# Side-chain changes in a minibinder against a Bacteroidota endonuclease/exonuclease/phosphatase domain-containing protein

Target sequence: MKSIFAFLSLFFCLNLLSAQEVSLMTYNIRMATESDGADAWSKRKEYLTSQVLFYAPDVMGVQEALPEQMDYLGKHLTGYKHVGVGREGKNKGEFSAIFYNADRLKVLEDDTFWLSETPEKISTGWDAALPRICTYALFKDKKSGEKFYVFNTHFDHVGIEARKNASALILAKIKELNPKNLPAFVSGDLNLEPDSAPIAVLKTELDDTYELAPNGAFGPKGTFNGFKFTEPVTRRIDYIFQVKSNTSKVLKHAILSDSKDLHYPSDHLPVYVLIALKP

Starting 65-residue minibinder: MIEFDVVVRGKTYHVEVPEDDRRGPWAEINKDGVLIAARRDNDNVVTVYIRVGDEIETLEIPIKN

Here is the predicted structure of the unmutated complex.
């Protein structure tokens, strides 16, 4: 009887350890335009997808993806599915879509709302130049049974009040949707550096995962490279946040500066985070 | 500087953008319900957004050598 219990305990421990970690990525992939010349989507799409498949994040929030880029990613990110709509509705305009490993994760809830005075409708908020959206999903990890939210967004690059109010709206939406305080993450291109007032608003309820990795963040200090390969990357405007009430723990944080033939795969570097959902 | 004119509802707006690629703030005009925002987006174009109420137009202005 004692020997049987010892074998069962060892087997149980090994299974629990393998099922608890999830990886998140945020990636502004730069909209497809031939005016980018040598950095046009047609020239970089293969390397970008190869990079994503190599790191194999369990969840990837993208920004600036046009319908043709969504089609390409859907075809070439083998094993991934996505949720989200374009910012002009359905399959129109830029997506802030969430791609996920469908072998590991099940989507329980998803929706897209507009960062505006009327979040339920296609709309442009406050002083924003463009319609902006946040897409979210509630995931269930099939291995551990753990549930968590991911919110993915792309803040307006022009509207100062739009970015402030978008911060407040996302916090309110998390509170509305997540009364049980499940682990929740906010990813995206916020068009804001860390010392800005709207980031400070977000940090009243969220932690910046860049600050939480026990061995420090890996890679350059910034995320926006502007396709300027010869210049240091120092502006950090892409984030993965974690809700403060989480029991989850950040294990690793990286800003990924991979390149091929002296070109970046996008004008933003992706942010990659490894999370223990139940440490 | 890169300079050009934009006509919105019969009125002309003069726009000036820095020659810096995608690194600086957008140049903007916000007057009488018209928002015009412009930036050098890459080596080849200036991207311009024009918002009037709920109507939005996007333009790409080629940069001449």
């Amino acid at each position: 009887m004692k020997s049987i219990f010892a074998f069962l305990s060892l087997f149980f421990c090994l299974n629990l350890l393998s099922a608890q970690e999830v990886s998140l990525m945020t990636y502004n992939i730069r909209m497809a335009t031939e005016s980018d010349g040598a950095d046009a989507w047609s020239k970089r799409k293969e390397y970008l997808t190869s990079q994503v498949l190599f790191y194999a994040p369990d969840v990837m929030g993208v920004q600036e993806a046009l319908p043709e880029q969504m089609d390409y990613l859907g075809k070439h990110l083998t094993g991934y599915k996505h949720v989200g709509v374009g910012r002009e509705g359905k399959n129109k305009g830029e997506f802030s879509a969430i791609f996920y490993n469908a072998d590991r994760l099940k989507v329980l809830e998803d929706d897209t709302f507009w960062l505006s005075e009327t979040p339920e409708k296609i709309s442009t908020g406050w002083d924003a130049a463009l319609p902006r959206i946040c897409t979210y999903a509630l995931f269930k990890d099939k291995k551990s049974g753990e549930k968590f939210y991911v919110f993915n967004t792309h803040f307006d690059h022009v509207g100062i009040e739009a970015r402030k109010n978008a911060s407040a709206l996302i916090l309110a939406k998390i509170k509305e949707l997540n009364p049980k305080n499940l682990p929740a993450f906010v990813s995206g291109d916020l068009n804001l550096e860390p010392d800005s007032a709207p980031i400070a608003v977000l940090k009243t309820e969220l932690d910046d995962t860049y600050e939480l990795a026990p061995n420090g963040a890996f890679g350059p200090k910034g995320t926006f490279n502007g396709f300027k390969f010869t210049e240091p990357v120092t502006r950090r405007i892409d984030y993965i946040f974690q809700v403060k009430s989480n029991t989850s723990k950040v294990l690793k944080h990286a800003i990924l500066s991979d390149s091929k033939d002296l070109h970046y795969p996008s004008d933003h570097l992706p942010v990659y985070v490894l999370i223990a959902l139940k440490p | 500087m890169i300079e050009f004119d934009v006509v919105v509802r019969g009125k002309t707006y003069h726009v000036e953008v820095p020659e810096d690629d995608r690194r600086g703030p957008w140049a903007e005009i916000n007057k009488d319900g018209v928002l015009i925002a412009a930036r050098r987006d890459n080596d080849n174009v200036v991207t311009v957004y024009i918002r009037v109420g709920d109507e939005i137009e996007t333009l790409e202005i080629p940069i001449k050598n």

The site on this endonuclease/exonuclease/phosphatase domain-containing protein consists mostly of loops. It includes a polar patch at target Arg30, Ser35 and Asp36, a stretch from Thr124 to Pro131, the His157–Val158 pair, and a loop spanning Phe224 to Lys228. The binder meets it with strands and connecting loops. All structures and binding effects described here are computed predictions, not experimental measurements. Each step mutates the best design so far and is judged against it.

1. Ile56Phe, in binder strand 6, is predicted to improve binding and is carried forward. Isoleucine rests against target Thr124, Leu130 and Pro131, whereas phenylalanine keeps Leu130 and Pro131 and exchanges Thr124 for Glu88. The broad ring probably covers this largely nonpolar patch more fully.

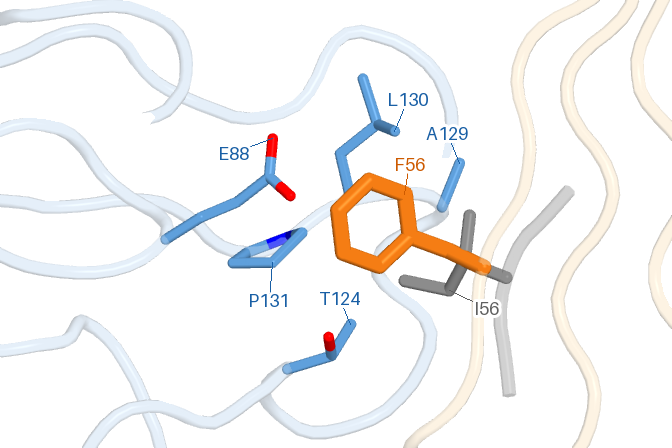
Ile56Phe beside target Glu88, Thr124, Leu130 and Pro131, with the old side chain in gray, the new one in orange and target residues in blue. Each close-up shows one of several predicted models, with close polar atoms joined by dashes; the text follows the consensus of the predictions, so the two can differ.

2. Leu35Val and Asp41Ser in strand 4, together with Phe56His, rank worse and are set aside. The shorter valine loses target Ala129 and only grazes Val158, while serine gives up the salt bridge to target Arg30. Histidine still lies on target Leu130 and Pro131 and hydrogen-bonds to Glu88. Lost packing and charge pairing may outweigh that bond, but the effects cannot be separated.

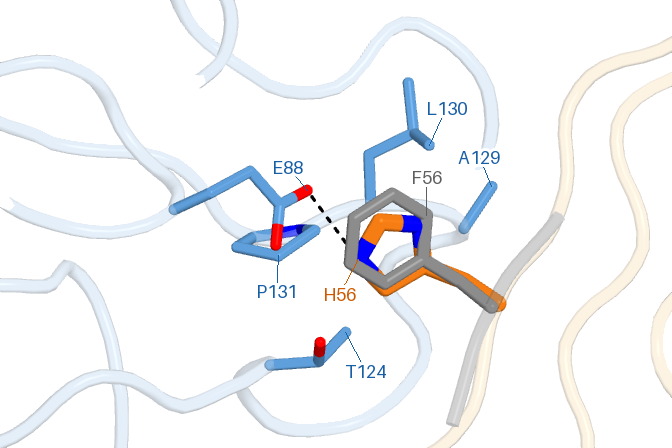
Phe56His with target Glu88, Leu130 and Pro131.

3. With Arg23Tyr in a loop, Glu28Tyr in strand 3 and Phe56Arg, computed binding goes down, so none is kept. Binder Tyr23 lies along the target's Phe224–Lys228 loop and bonds to the Asn225 backbone, but lacks arginine's salt bridge to Asp267. Position 28 touches target Val158 either way. Binder Arg56 pairs with target Glu88 and bonds to Thr124 while leaving Leu130. The loss of Asp267 or of Leu130 could contribute.

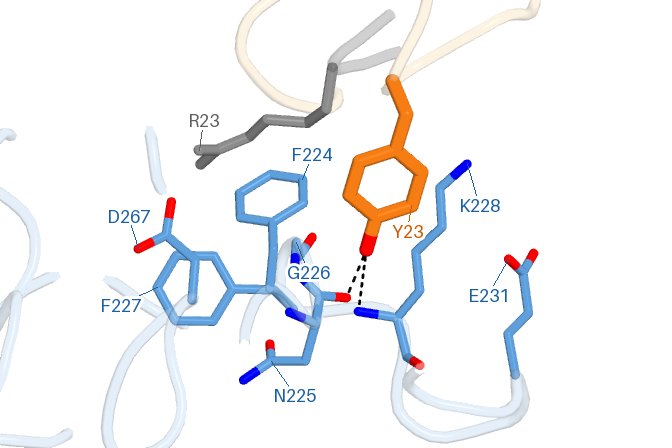
Arg23Tyr with target Phe224, Asn225, Gly226, Lys228 and Asp267.

4. Asn42Tyr, in strand 4, is expected to reduce affinity sharply and is dropped. Asparagine hydrogen-bonds to target Ser35, including its backbone, and to Asp36. Tyrosine instead leans against target Arg30, Asp36 and Phe227, and binder Asn44 also loses its bond to the Ser35 backbone. A compact amide seems to suit this polar helical segment far better than a bulky ring.

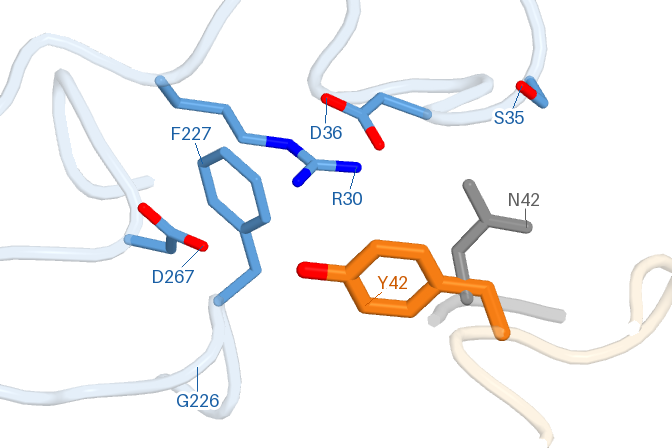
Asn42Tyr near target Arg30, Ser35, Asp36 and Phe227.

5. The loop mutation Trp26Tyr ranks better and enters the best design so far. Tryptophan touches target His157, whereas tyrosine makes no lasting contact with the target. Binder Pro25 now meets target His157 and Val158, and binder Arg39 reaches His157. The smaller ring may let its neighbours settle closer, although its own contacts do not explain the gain.

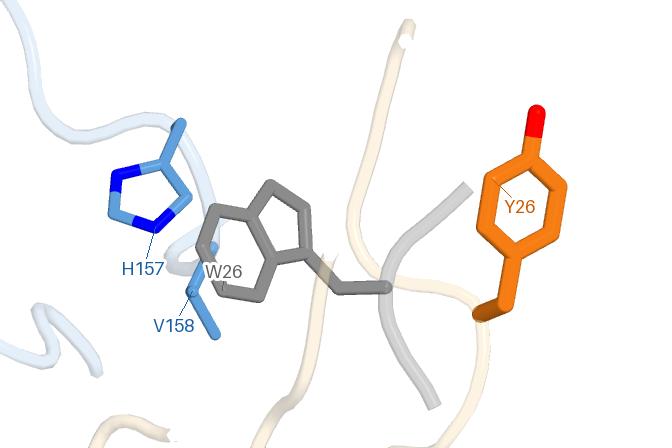
Trp26Tyr beside target His157 and Val158.

6. Arg23Gln leaves computed binding essentially unchanged, and arginine stays. In this design binder Arg23 lies against target Arg235, bringing positive charges together. Glutamine preserves the contact without the charge, which suggests that the repulsion costs little here.

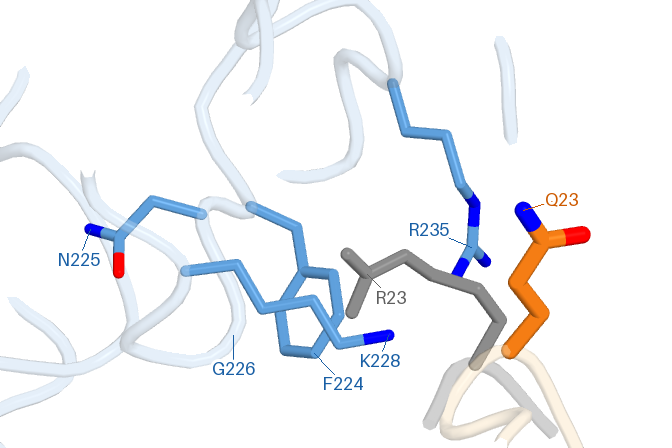
Arg23Gln with target Phe224, Lys228 and Arg235.

7. After Glu60Ser, in strand 6, the modelled interaction gets weaker, so glutamate is retained. Its carboxylate hydrogen-bonds to target Thr33 and Ser35, which serine appears too short to reach. Binder Pro25 and Arg39 also withdraw from the target's His157 region as binder Tyr26 moves onto it, so the cost may not be wholly local.

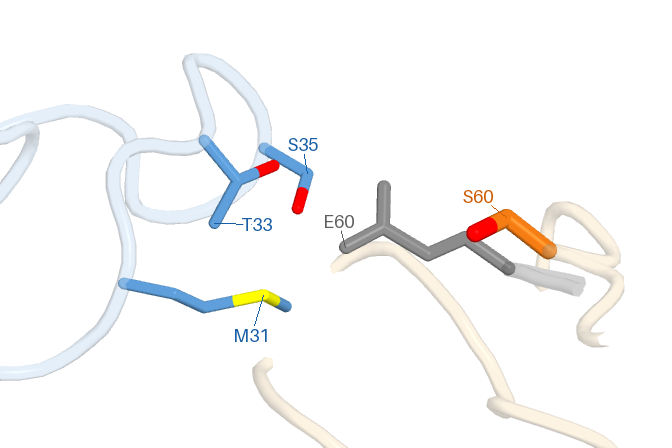
Glu60Ser near target Met31, Thr33 and Ser35.

8. Arg51Lys, in strand 5, is predicted to impair binding severely and is not adopted. Arginine hydrogen-bonds to the backbone of target Thr124, Trp126 and Ala128. Lysine keeps the bonds to Trp126 and Ala128 but merely touches Thr124, and contacts around target His157 shift as in step 7. Since the charge is conserved, the likely difference is arginine's flat guanidinium group, which can span several backbone carbonyls.

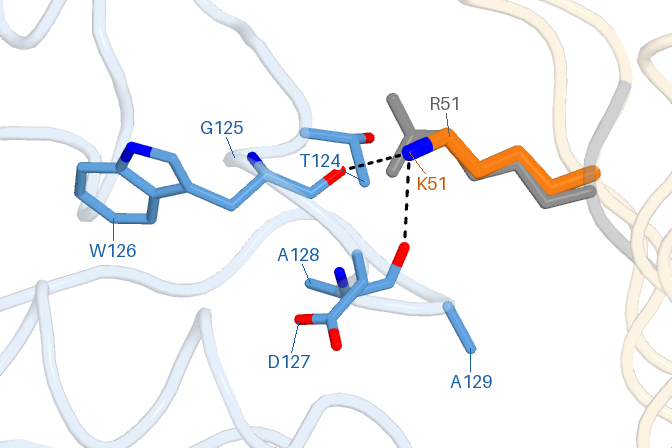
Arg51Lys against the target loop from Thr124 to Ala129.

9. Tyr26Trp, Asn30Arg in strand 3 and Tyr49Asp in strand 5 are together expected to enhance affinity, and all are carried forward. The restored tryptophan lies on target His157 and Val158, which binder Pro25 now leaves. Binder Arg30 bonds to the backbone of target Asp127, where asparagine had no persistent contact. Binder Asp49 stays against target Leu130 and replaces tyrosine's packing on His157 with a hydrogen bond. The new polar bonds plausibly help, but no single mutation can be credited.

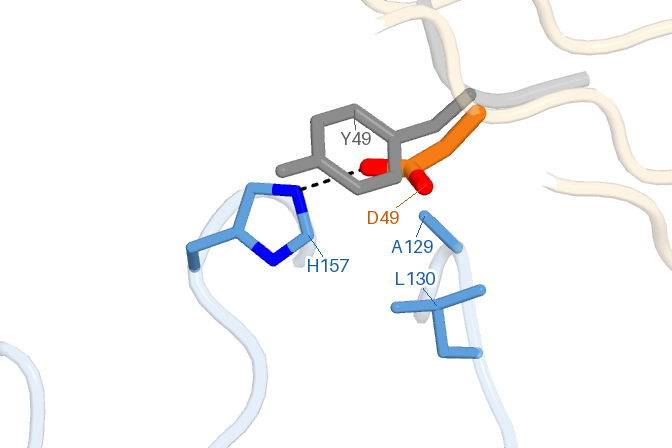
Tyr49Asp with target Ala129, Leu130 and His157.

10. Asn44Leu, in the loop between strands 4 and 5, ranks far worse and is discarded. Asparagine hydrogen-bonds to the backbone of target Ser35, which a leucine side chain cannot do. The variant cannot be placed reliably on the target, so blaming that bond remains an inference.

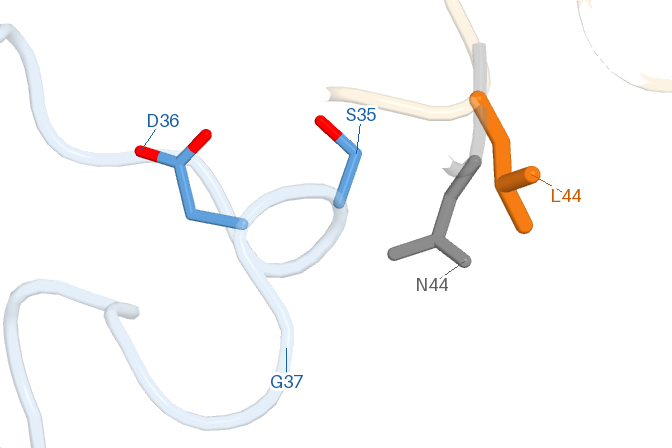
Asn44Leu, overlaid on the earlier design's pose, with target Ser35, Asp36 and Gly37.

11. When Leu35Ser, Asp41Thr and Phe56Ser are combined, computed binding goes down steeply, and the best design so far stands. Position 35 loses target Ala129 and Val158, position 41 loses its salt bridge to target Arg30, and position 56 only brushes the target's Ala129–Pro131 stretch. Small polar side chains probably leave the nonpolar surfaces uncovered, though each mutation's share is unknown.

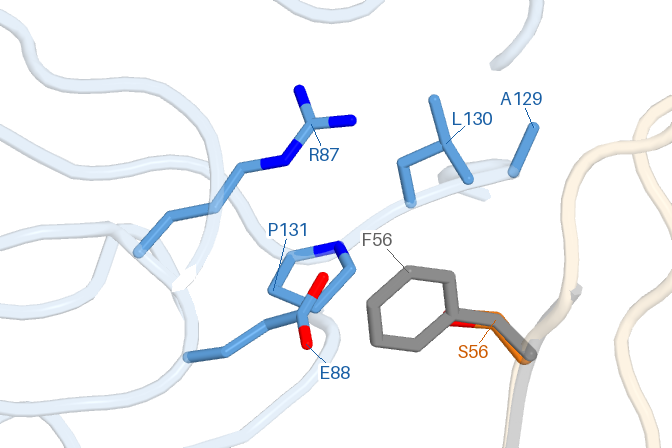
Phe56Ser near target Glu88, Ala129, Leu130 and Pro131.

12. Arg22Ile in a loop and Thr47Arg in strand 5 make the modelled interaction stronger, and both are kept. Binder Arg22 sits against the similarly charged target Lys228, whereas Ile22 bonds to that lysine through its backbone. Binder Arg23 also gains a salt bridge to target Asp36. Threonine at position 47 has no stable partner, and its replacement approaches target Arg30 and Arg87, which offers no obvious benefit. Relief of repulsion at Lys228 is plausible, but the mutations are not tested separately.

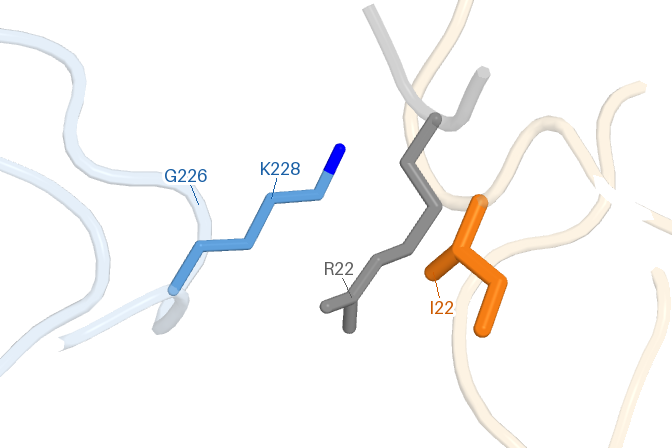
Arg22Ile beside target Gly226 and Lys228.

13. Ile22Thr ranks about the same, so isoleucine remains. The backbone hydrogen bond to target Lys228 persists, and binder Asp21 gains a salt bridge to the same lysine. A contact made through the main chain would account for the tolerance of either neutral side chain.

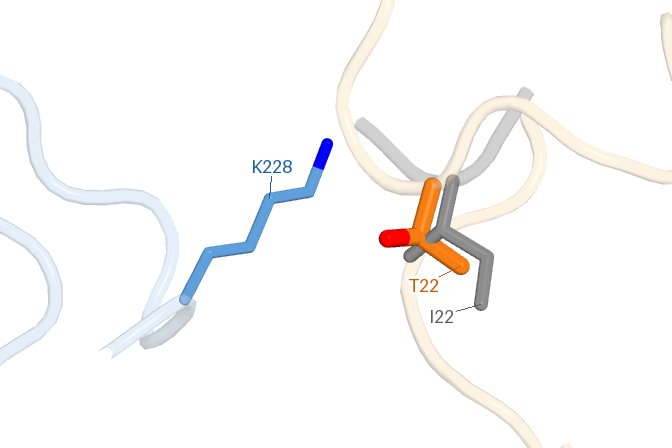
Ile22Thr next to target Lys228.

14. Ala37Leu, in strand 4, is predicted to impair binding and is left out. Alanine touches target Val158, and leucine extends to Ala129 and His157 as well. The added contacts do not explain the decline, although the larger side chain may crowd an already close fit.

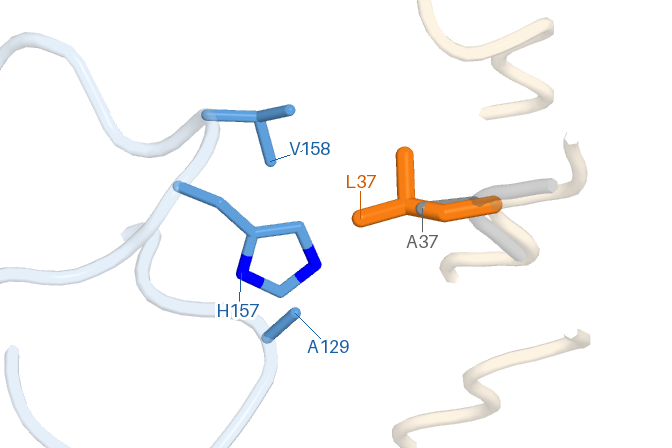
Ala37Leu among target Ala129, His157 and Val158.

15. Phe56Leu is expected to reduce affinity, and phenylalanine is retained. Leucine keeps target Pro131 but loses Glu88 and Leu130. Together with step 1, this suggests that the patch suits a broad aromatic face better than a branched aliphatic group.

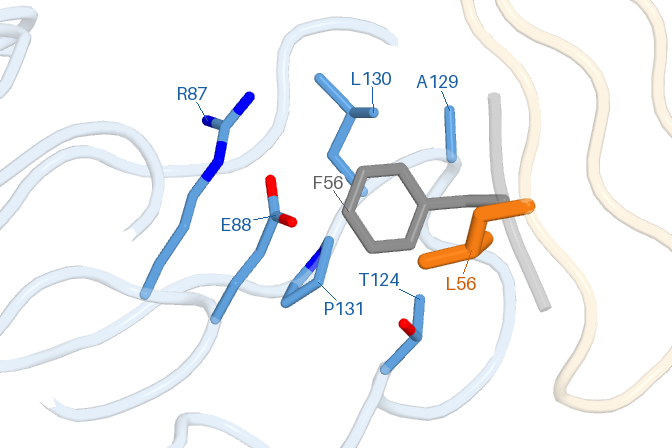
Phe56Leu with target Glu88, Leu130 and Pro131.

The best design overall is that of step 12, which ranks far better than the start and has a confidently predicted interface. It carries Arg22Ile, Asn30Arg, Thr47Arg, Tyr49Asp and Ile56Phe, with position 26 back at tryptophan.

Final sequence: MIEFDVVVRGKTYHVEVPEDDIRGPWAEIRKDGVLIAARRDNDNVVRVDIRVGDEFETLEIPIKN

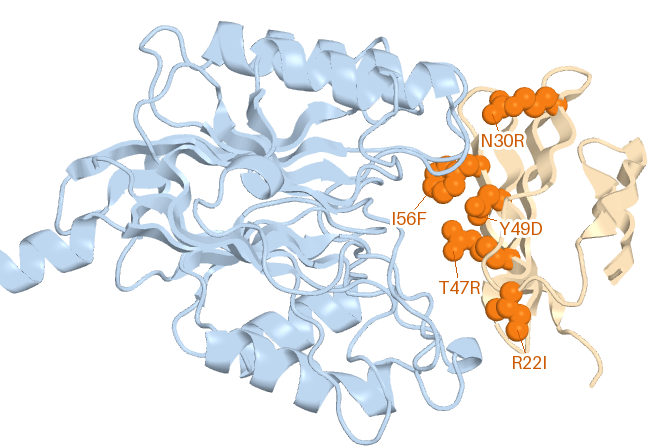
The whole final complex, with the target in pale blue, the binder in pale orange and side chains that differ from the start as orange spheres.

Against this target, the predictions most strongly favor specific hydrogen-bonding groups: binder Arg51 for the backbone of the target's Thr124–Ala128 loop, and binder Asn42 and Asn44 for the segment around target Ser35. They also favor a long acidic side chain at binder position 60, phenylalanine at 56 over target Leu130 and Pro131, and a small residue at 37 against target Val158. Support for binder Leu35, Asp41, Arg30, Asp49 and a neutral residue at 22 comes from combined mutations and is less certain, while the contacts at positions 23 and 26 vary with the surrounding design. The changes to avoid, according to the predictions, are bulky or nonpolar replacements for the asparagines, lysine at 51, a short side chain at 60, an aliphatic one at 56 and extra bulk at 37.